Client: The target is the DUF952 domain-containing protein from Verticillium longisporum: MSIADIPSPLPTYLYKIIPSAPPATLPQEWPLSDLDRKDGYIHLSTARQAPVTAGLFFKEHQSLWVLKLRLASFAAGNLRWEAAGSDVYPHLYGQNFGAAEIVDARELRRGEAQVWGMALEGEVWLE

The starting nanobody, numbered sequentially, is: QVQLAETGGGLVQPGGARTLSCAASESLFRSVTRGWYRQAPGKPRELVAEISHRGSTNYGDSLKGRFTISRDNAANTVNLQMNNLAPEDTALYYCNARLSYDDLSVDYWGQGTQVTVSS

The predicted pose of the binder on its target:
């Protein structure tokens, strides 16, 4: 299996999947997960990668929330594209994200018998 | 779907050594911890060793020093070197991969390979 390349051109948006609705007033710095703290960077997804992450980790969830982040809002050099398995993932170093970087948030749902990959196929909000 | 395949089990003399290997059917996703567990008949499954994607290791009680876990990223394998084997090490040894995202995890298990230490 070939290793995926860095997207060209770079996507306009990146995504963070969360299990619950964000607060109505978005924080300036999103609370880091234990994984993000241990790794020293924040785990993000592209539009194509978000359904894969949902399908792997949110199998028991029929709904989830996704934060849409503007890639250009991150400081130059802080966003690194790093191989993880057979894909290349965006990792955010040296900064957090929050209200300034989040441009939208949406609850996404699936049917009880539906897998996330199929539920999110063709989802135009993931751009 | 990730499939894990163990090799290296079999019959071994007391005091002997054995290396178990675990291959994954495809490259694993980010934030993967690989590990080995074992289960003897009538006993609960117990951790033998695990190794994080950053290379940090953790061992079951009293096994460090005799057992060593390592990973070979080029071969997409995880190995367990077992030295000075004794009859109490007889068990079915399972390979594990734990994928993590924030506070969530998914475990994949192999079918297991039998290690039998004869008297």
């Amino acid at each position: 299996m070939s290793i995926a390349d860095i997207p060209s051109p770079l996507p306009t948006y990146l995504y963070k999947i969360i299990p619950s609705a964000p607060p109505a007033t978005l924080p300036q710095e999103w609370p880091l997960s234990d994984l993000d703290r241990k790794d020293g960077y924040i785990h993000l997804s592209t539009a194509r990668q978000a359904p894969v992450t949902a399908g792997l980790f949110f199998k028991e969830h029929q709904s989830l929330w996704v934060l849409k982040l503007r890639l250009a809002s991150f400081a130059a050099g802080n966003l690194r594209w790093e191989a993880a398995g057979s894909d290349v993932y965006p990792h955010l170093y040296g900064q957090n994200f929050g209200a300034a970087e989040i441009v939208d948030a949406r609850e996404l749902r699936r049917g009880e018998a539906q897998v996330w990959g199929m539920a999110l196929e063709g989802e135009v909000w993931l751009e | 779907q990730v499939q894990l395949a163990e090799t290296g089990g079999g019959l071994v003399q007391p005091g002997g050594a054995r290396t178990l290997s675990c291959a994954a059917s495809e490259s694993l996703f980010r934030s993967v911890t690989r590990g080995w567990y074992r289960q003897a008949p009538g006993k609960p499954r117990e951790l033998v060793a695990e190794i994080s994607h950053r290379g940090s290791t953790n061992y079951g009680d009293s096994l460090k020093g005799r057992f060593t876990i390592s990973r070979d990223n080029a071969a997409n394998t995880v190995n367990l070197q077992m030295n000075n084997l004794a009859p109490e090490d007889t068990a079915l040894y399972y390979c594990n991969a734990r994928l993590s995202y924030d506070d969530l995890s998914v475990d994949y298990w192999g079918q297991g390979t039998q290690v039998t230490v004869s008297s």

Consultant: All structures and binding effects discussed here are computed predictions rather than measurements.

Client: What happens with R54→K, S100→Y and Y101→F in the nanobody?

Consultant: Predicted affinity decreases sharply, and the variant cannot be placed reliably. Originally, Y101 lies against target K16, I17, T53, F57 and F58 and hydrogen-bonds to the I17 backbone. Phenylalanine lacks its hydroxyl, a plausible cost, though either other swap could contribute.

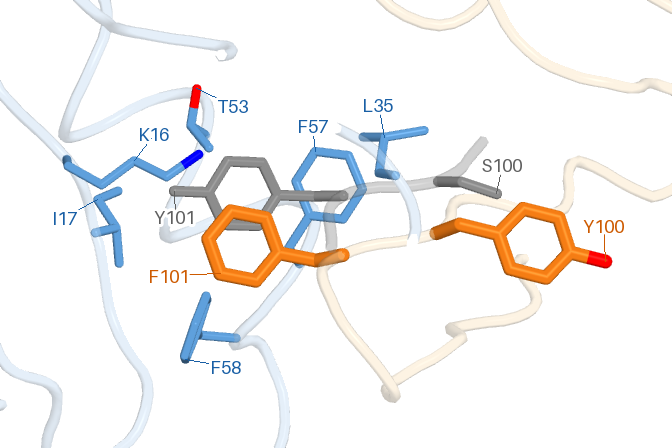
Y101→F and S100→Y near target K16, I17, L35 and F57, with old side chains gray, new ones orange and target residues blue. Throughout, dashed lines are the polar contacts of just the one model drawn; the text counts only contacts that most of the models share.

Client: And Y101→F with R30→I and R54→T?

Consultant: This ranks far lower than the start, again without a trustworthy pose. R30 has no steady contact to lose, but R54 hydrogen-bonds to the backbone of target D39, which short threonine may not reach. The shared Y101→F is a suspect, though never isolated.

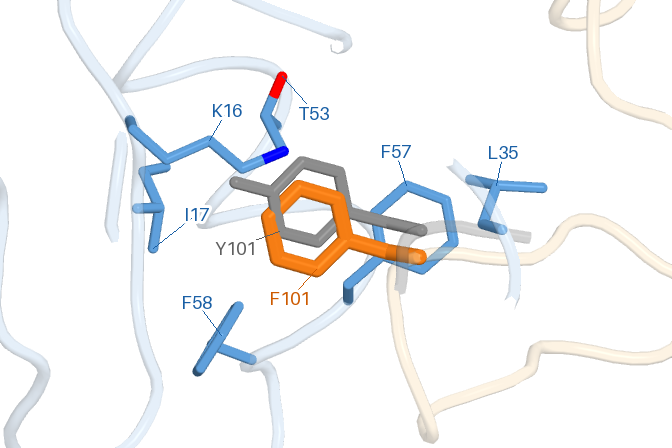
Y101→F beside target I17, T53, F57 and F58.

Client: What about S100→T and Y108→N?

Consultant: The pair underperforms in silico. T100 sits more firmly against target L35 than serine does, while N108 loses tyrosine's faint contact with target L56 and K59. These small changes do not clearly explain the drop.

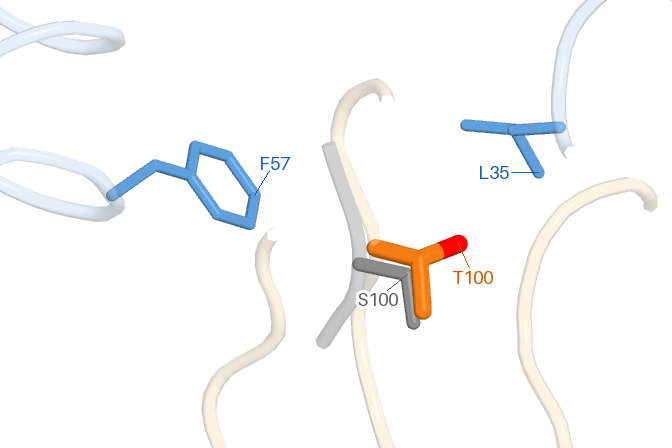
S100→T near target L35 and F57.

Client: How do S27→R and D102→Y fare?

Consultant: They are predicted to be very harmful, leaving the binding arrangement uncertain. Tyrosine cannot replace the salt bridge from D102 to target K16, and arginine may be too bulky where S27 meets target G85.

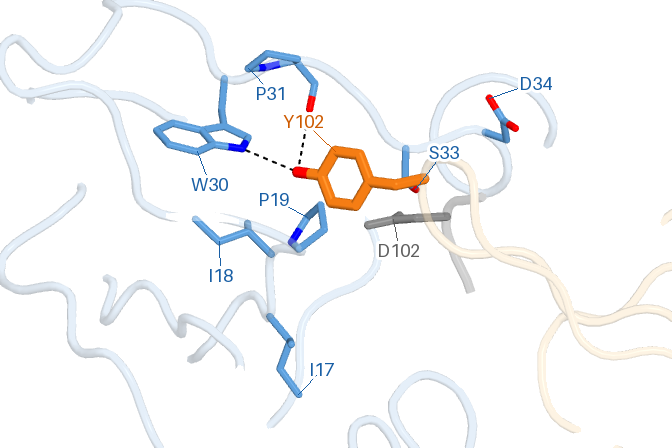
D102→Y near target I18, P19, S33 and D34.

Client: What do R30→Y and R54→K do?

Consultant: Predicted affinity increases, making this the best design so far. Where R30 has no steady partner, Y30 hydrogen-bonds to target T53 and rests against T53 and F57, a patch that seems suited to a ring with a polar tip. K54 keeps the bond to target D39's backbone and lies against that residue. Nearby, binder F29 gains contact with target A84 and Y89, and binder S31 bonds to D39. Both swaps carry forward.

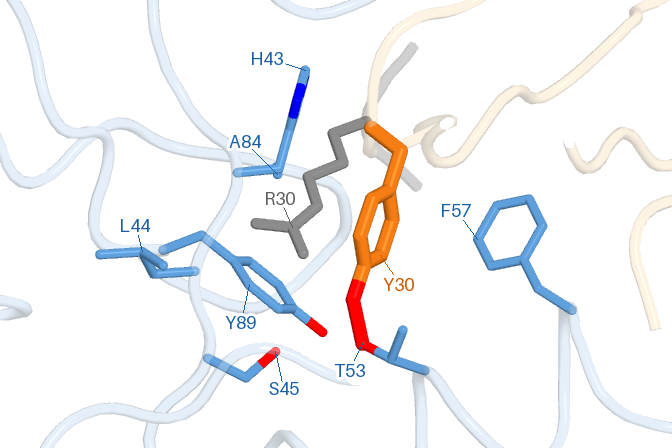
R30→Y among target H43, T53, F57 and Y89.

Client: From there, what about L99→N, D102→K and L104→V?

Consultant: The variant ranks far lower and has no dependable pose. Lysine puts a positive charge where D102 pairs with target K16. The other swaps make one leucine polar and shorten another, probably weakening the hydrophobic cover over target F57 and F58.

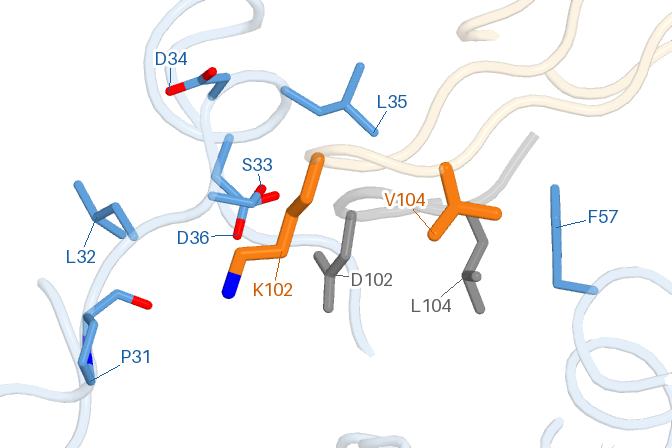
D102→K and L104→V, laid onto the earlier design's pose, near target S33, D36 and F57.

Client: And F29→G, L99→Y and Y101→W?

Consultant: This outperforms the best design so far by a wide margin in silico, so all three stay. W101 keeps the hydrogen bond to target I17's backbone and the contacts with T53, F57 and F58, while also reaching K16, H43 and L44. Its larger ring probably fills this site better while still offering a hydrogen-bond donor. Y99 meets target F57, as leucine does. G29 gives up most of phenylalanine's contacts, but binder L28 now reaches target L56, and Y30 adds a bond to target T53's backbone, perhaps because glycine lets CDR1 resettle. The credit cannot be divided.

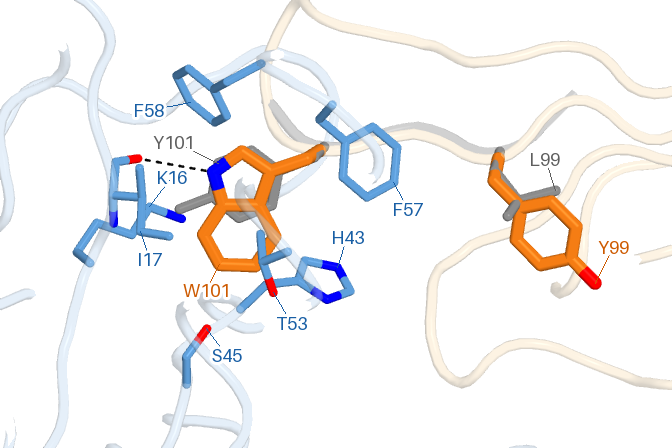
Y101→W and L99→Y near target K16, I17, H43, F57 and F58.

Client: What if Y99→L accompanies D103→Y?

Consultant: Predicted affinity decreases. Leucine still touches target F57, and Y103 reaches target P19, whereas aspartate only skims S33 and D34. However, binder L28 leaves target L56, and binder H53 loses its bond to target D39. Those losses may outweigh the gains.

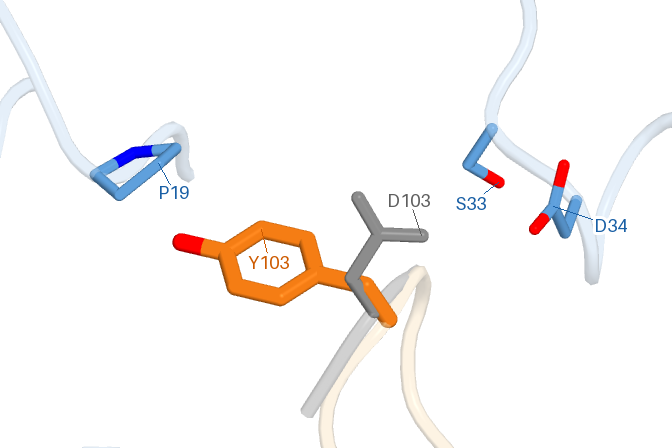
D103→Y beside target P19, S33 and D34.

Client: How about G29→F and V106→S?

Consultant: The result is much lower in the ranking. F29 regains contact with target L56 and Y89, and S106 still touches target F57. Polar serine probably suits that ring less than valine does, and CDR1 may now favor glycine, but the contacts alone do not explain such a fall.

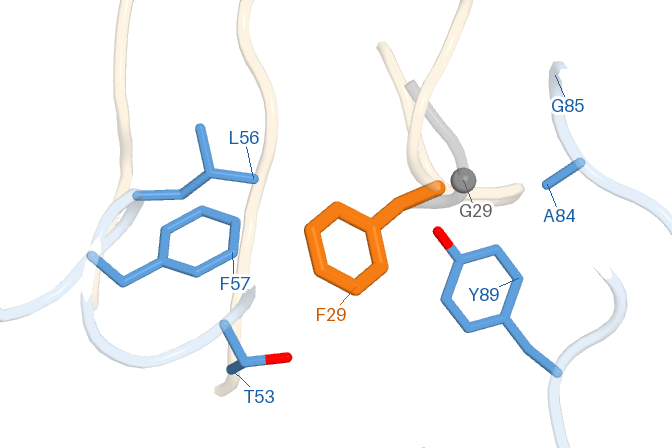
G29→F near target L56, A84, G85 and Y89.

Client: And G29→F with S31→M and D102→L?

Consultant: That combination is predicted to be strongly harmful. M31 touches target H43 but loses serine's hydrogen bonds to D39 and H43. L102 meets target I18 and S33 but forfeits the K16 salt bridge. F29 only grazes the target, and Y30 loses both bonds to target T53. Greasy contacts appear to be poor substitutes for these polar links.

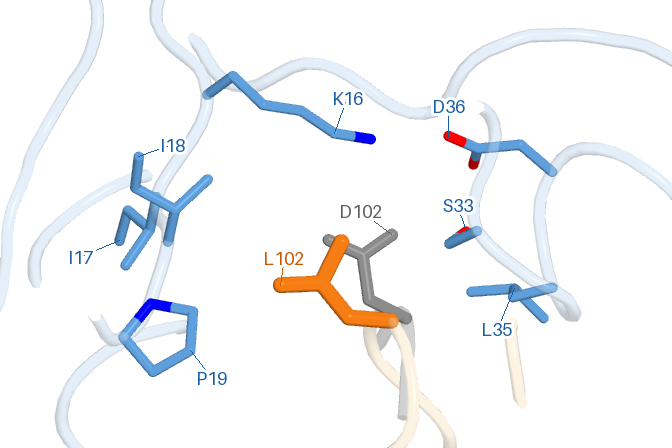
D102→L near target K16, I18, S33 and D36.

Client: What comes of L104→F and Y108→I?

Consultant: They underperform badly in silico. F104 keeps leucine's contacts with target F57, F58 and H61 and adds P19. I108 loses tyrosine's light touch on target L56, and binder L28 leaves L56 too. Uncovering that leucine may matter, though the size of the drop is not evident from the contacts.

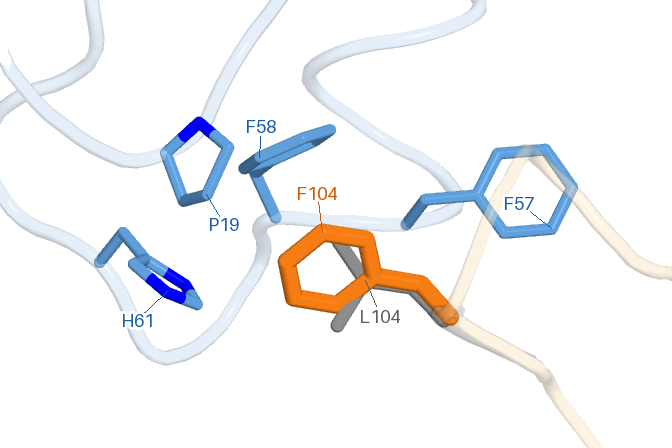
L104→F among target P19, F57, F58 and H61.

Client: What about Y99→R, D102→Y and L104→D?

Consultant: Predicted affinity falls steeply, and no convincing pose emerges. Charged groups replace two side chains that cover target F57, where burying a charge is likely costly. The salt bridge to target K16 also loses its acid.

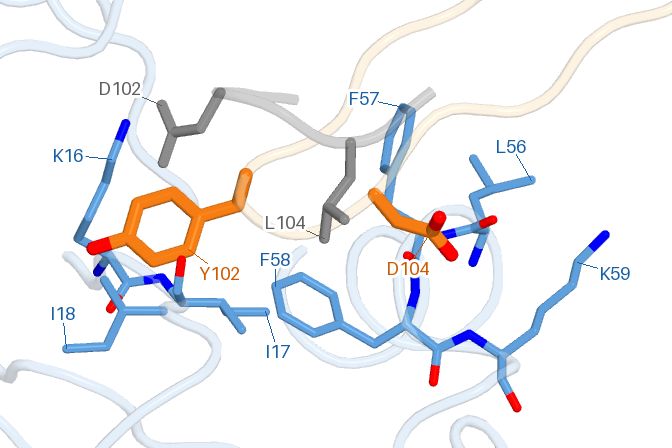
D102→Y and L104→D, laid onto the earlier design's pose, near target K16, F57 and F58.

Client: How do G29→T and S31→N compare?

Consultant: They rank far lower, with the placement unresolved. Threonine restricts the backbone more than glycine does, and asparagine, although polar, may not fit where S31 bonds to target D39 and H43.

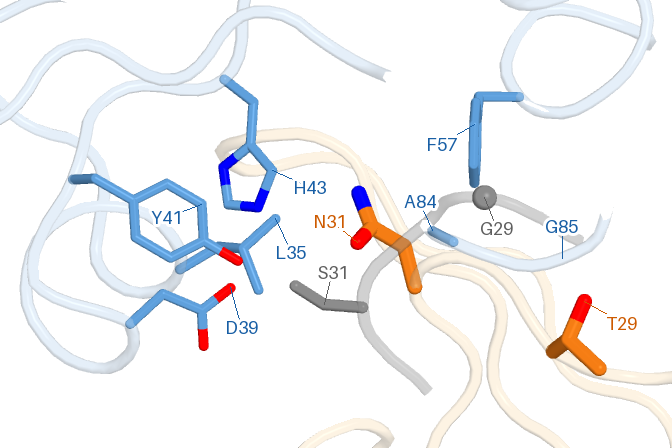
S31→N and G29→T near target D39, H43, A84 and G85.

Client: And S31→G with S105→V?

Consultant: These are predicted to be very harmful, and the pose is again unreliable. Glycine removes the hydroxyl that can bond to target D39 and H43. S105 only brushes target F57, so position 31 is the likelier cause, although valine could disturb CDR3.

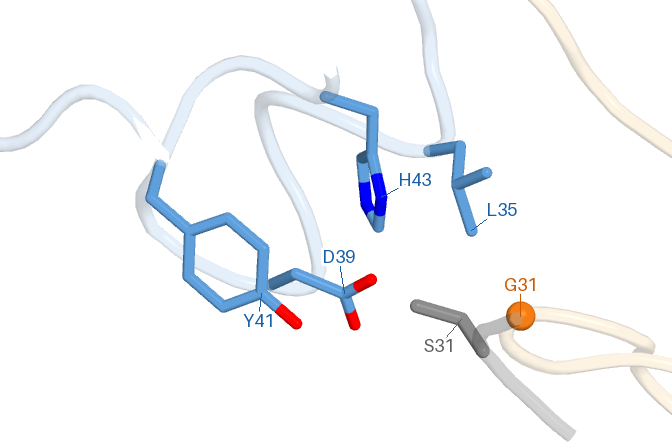
S31→G beside target L35, D39, Y41 and H43.

Client: What happens with K54→R and D102→E?

Consultant: Predicted affinity increases, and this becomes the best design so far. The restored R54 makes the same contacts with target D39 as lysine. E102 keeps the salt bridge to target K16, loses contact with S33 and remains near the like-charged D36. Binder H53 shifts its bond from target D39 to Y41, while binder S31 loses its H43 bond and gains contact with target L35. Glutamate's longer reach may ease the fit, but neither swap is isolated.

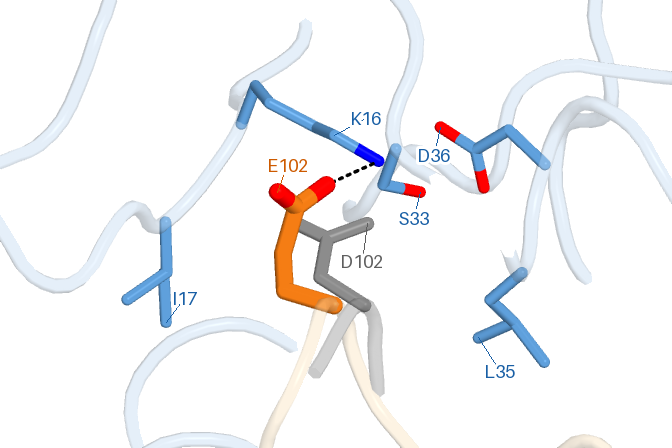
D102→E near target K16, S33 and D36.

Client: From that design, what about G29→I and W101→L?

Consultant: The variant underperforms heavily in silico and lacks a credible pose. Leucine can neither match tryptophan's broad surface nor donate a side-chain hydrogen bond to target I17's backbone. Branched isoleucine may also strain CDR1.

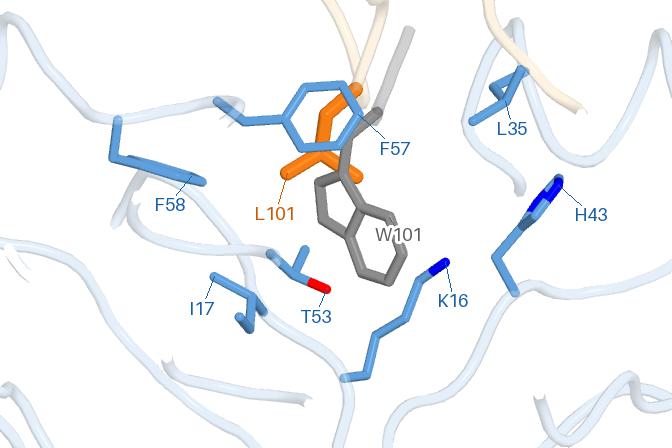
W101→L among target I17, H43, T53, F57 and F58.

Client: And L28→Q with Y30→W?

Consultant: It ranks far lower. Q28 trades leucine's hydrophobic contact with target L56 for a backbone hydrogen bond to G85. W30 adds contact with target V52 and keeps one bond to T53, but loses the one to its backbone. Either loss could outweigh the added surface.

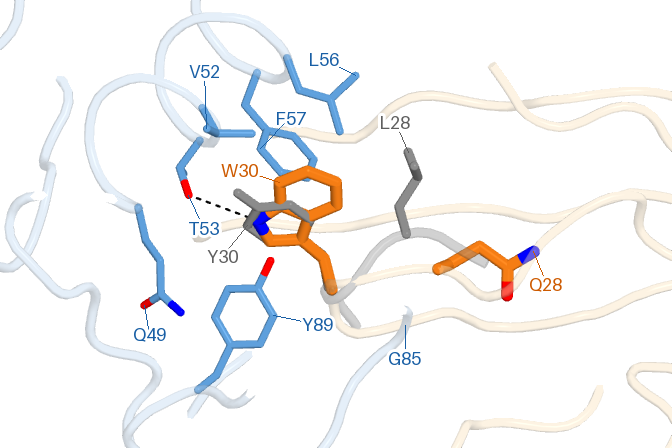
Y30→W and L28→Q near target V52, T53, L56 and G85.

Client: Which design is best overall?

Consultant: The one carrying F29→G, R30→Y, L99→Y, Y101→W and D102→E, with R54 back in place. It ranks far above the start, and its interface is predicted with confidence: QVQLAETGGGLVQPGGARTLSCAASESLGYSVTRGWYRQAPGKPRELVAEISHRGSTNYGDSLKGRFTISRDNAANTVNLQMNNLAPEDTALYYCNARYSWEDLSVDYWGQGTQVTVSS

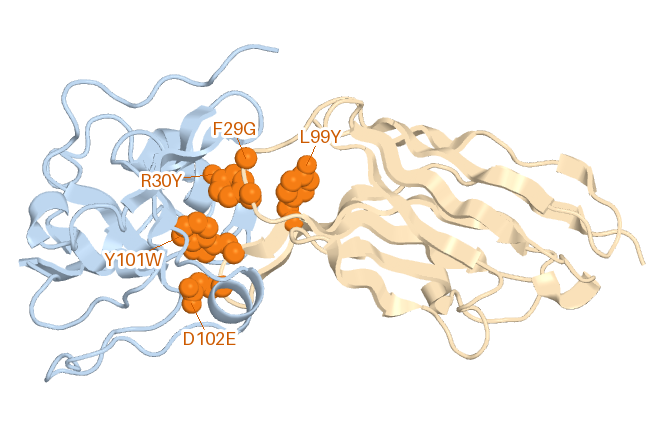
The final complex, with the target pale blue, the binder pale orange and side chains that differ from the start as orange spheres.

Client: So what does this target want from a binder?

Consultant: The predictions favor aromatic and hydrophobic cover over target T53, L56, F57 and F58. Binder W101 is central, combining a large ring with a hydrogen bond to target I17's backbone. Y30 bonds to target T53, while L28, Y99, L104 and V106 complete the cover, with glycine at 29 in the highest-ranking designs.

Around that patch, they favor an acid at binder position 102 for target K16, a small hydroxyl at 31 and arginine or lysine at 54 for target D39, and H53 within reach of target Y41.

They argue against removing that acid, replacing S31, losing the donor at 101, or putting polar or charged groups in place of the hydrophobic cover. Extra contact alone does not ensure a higher rank. Since every variant combines swaps, these preferences remain inferences.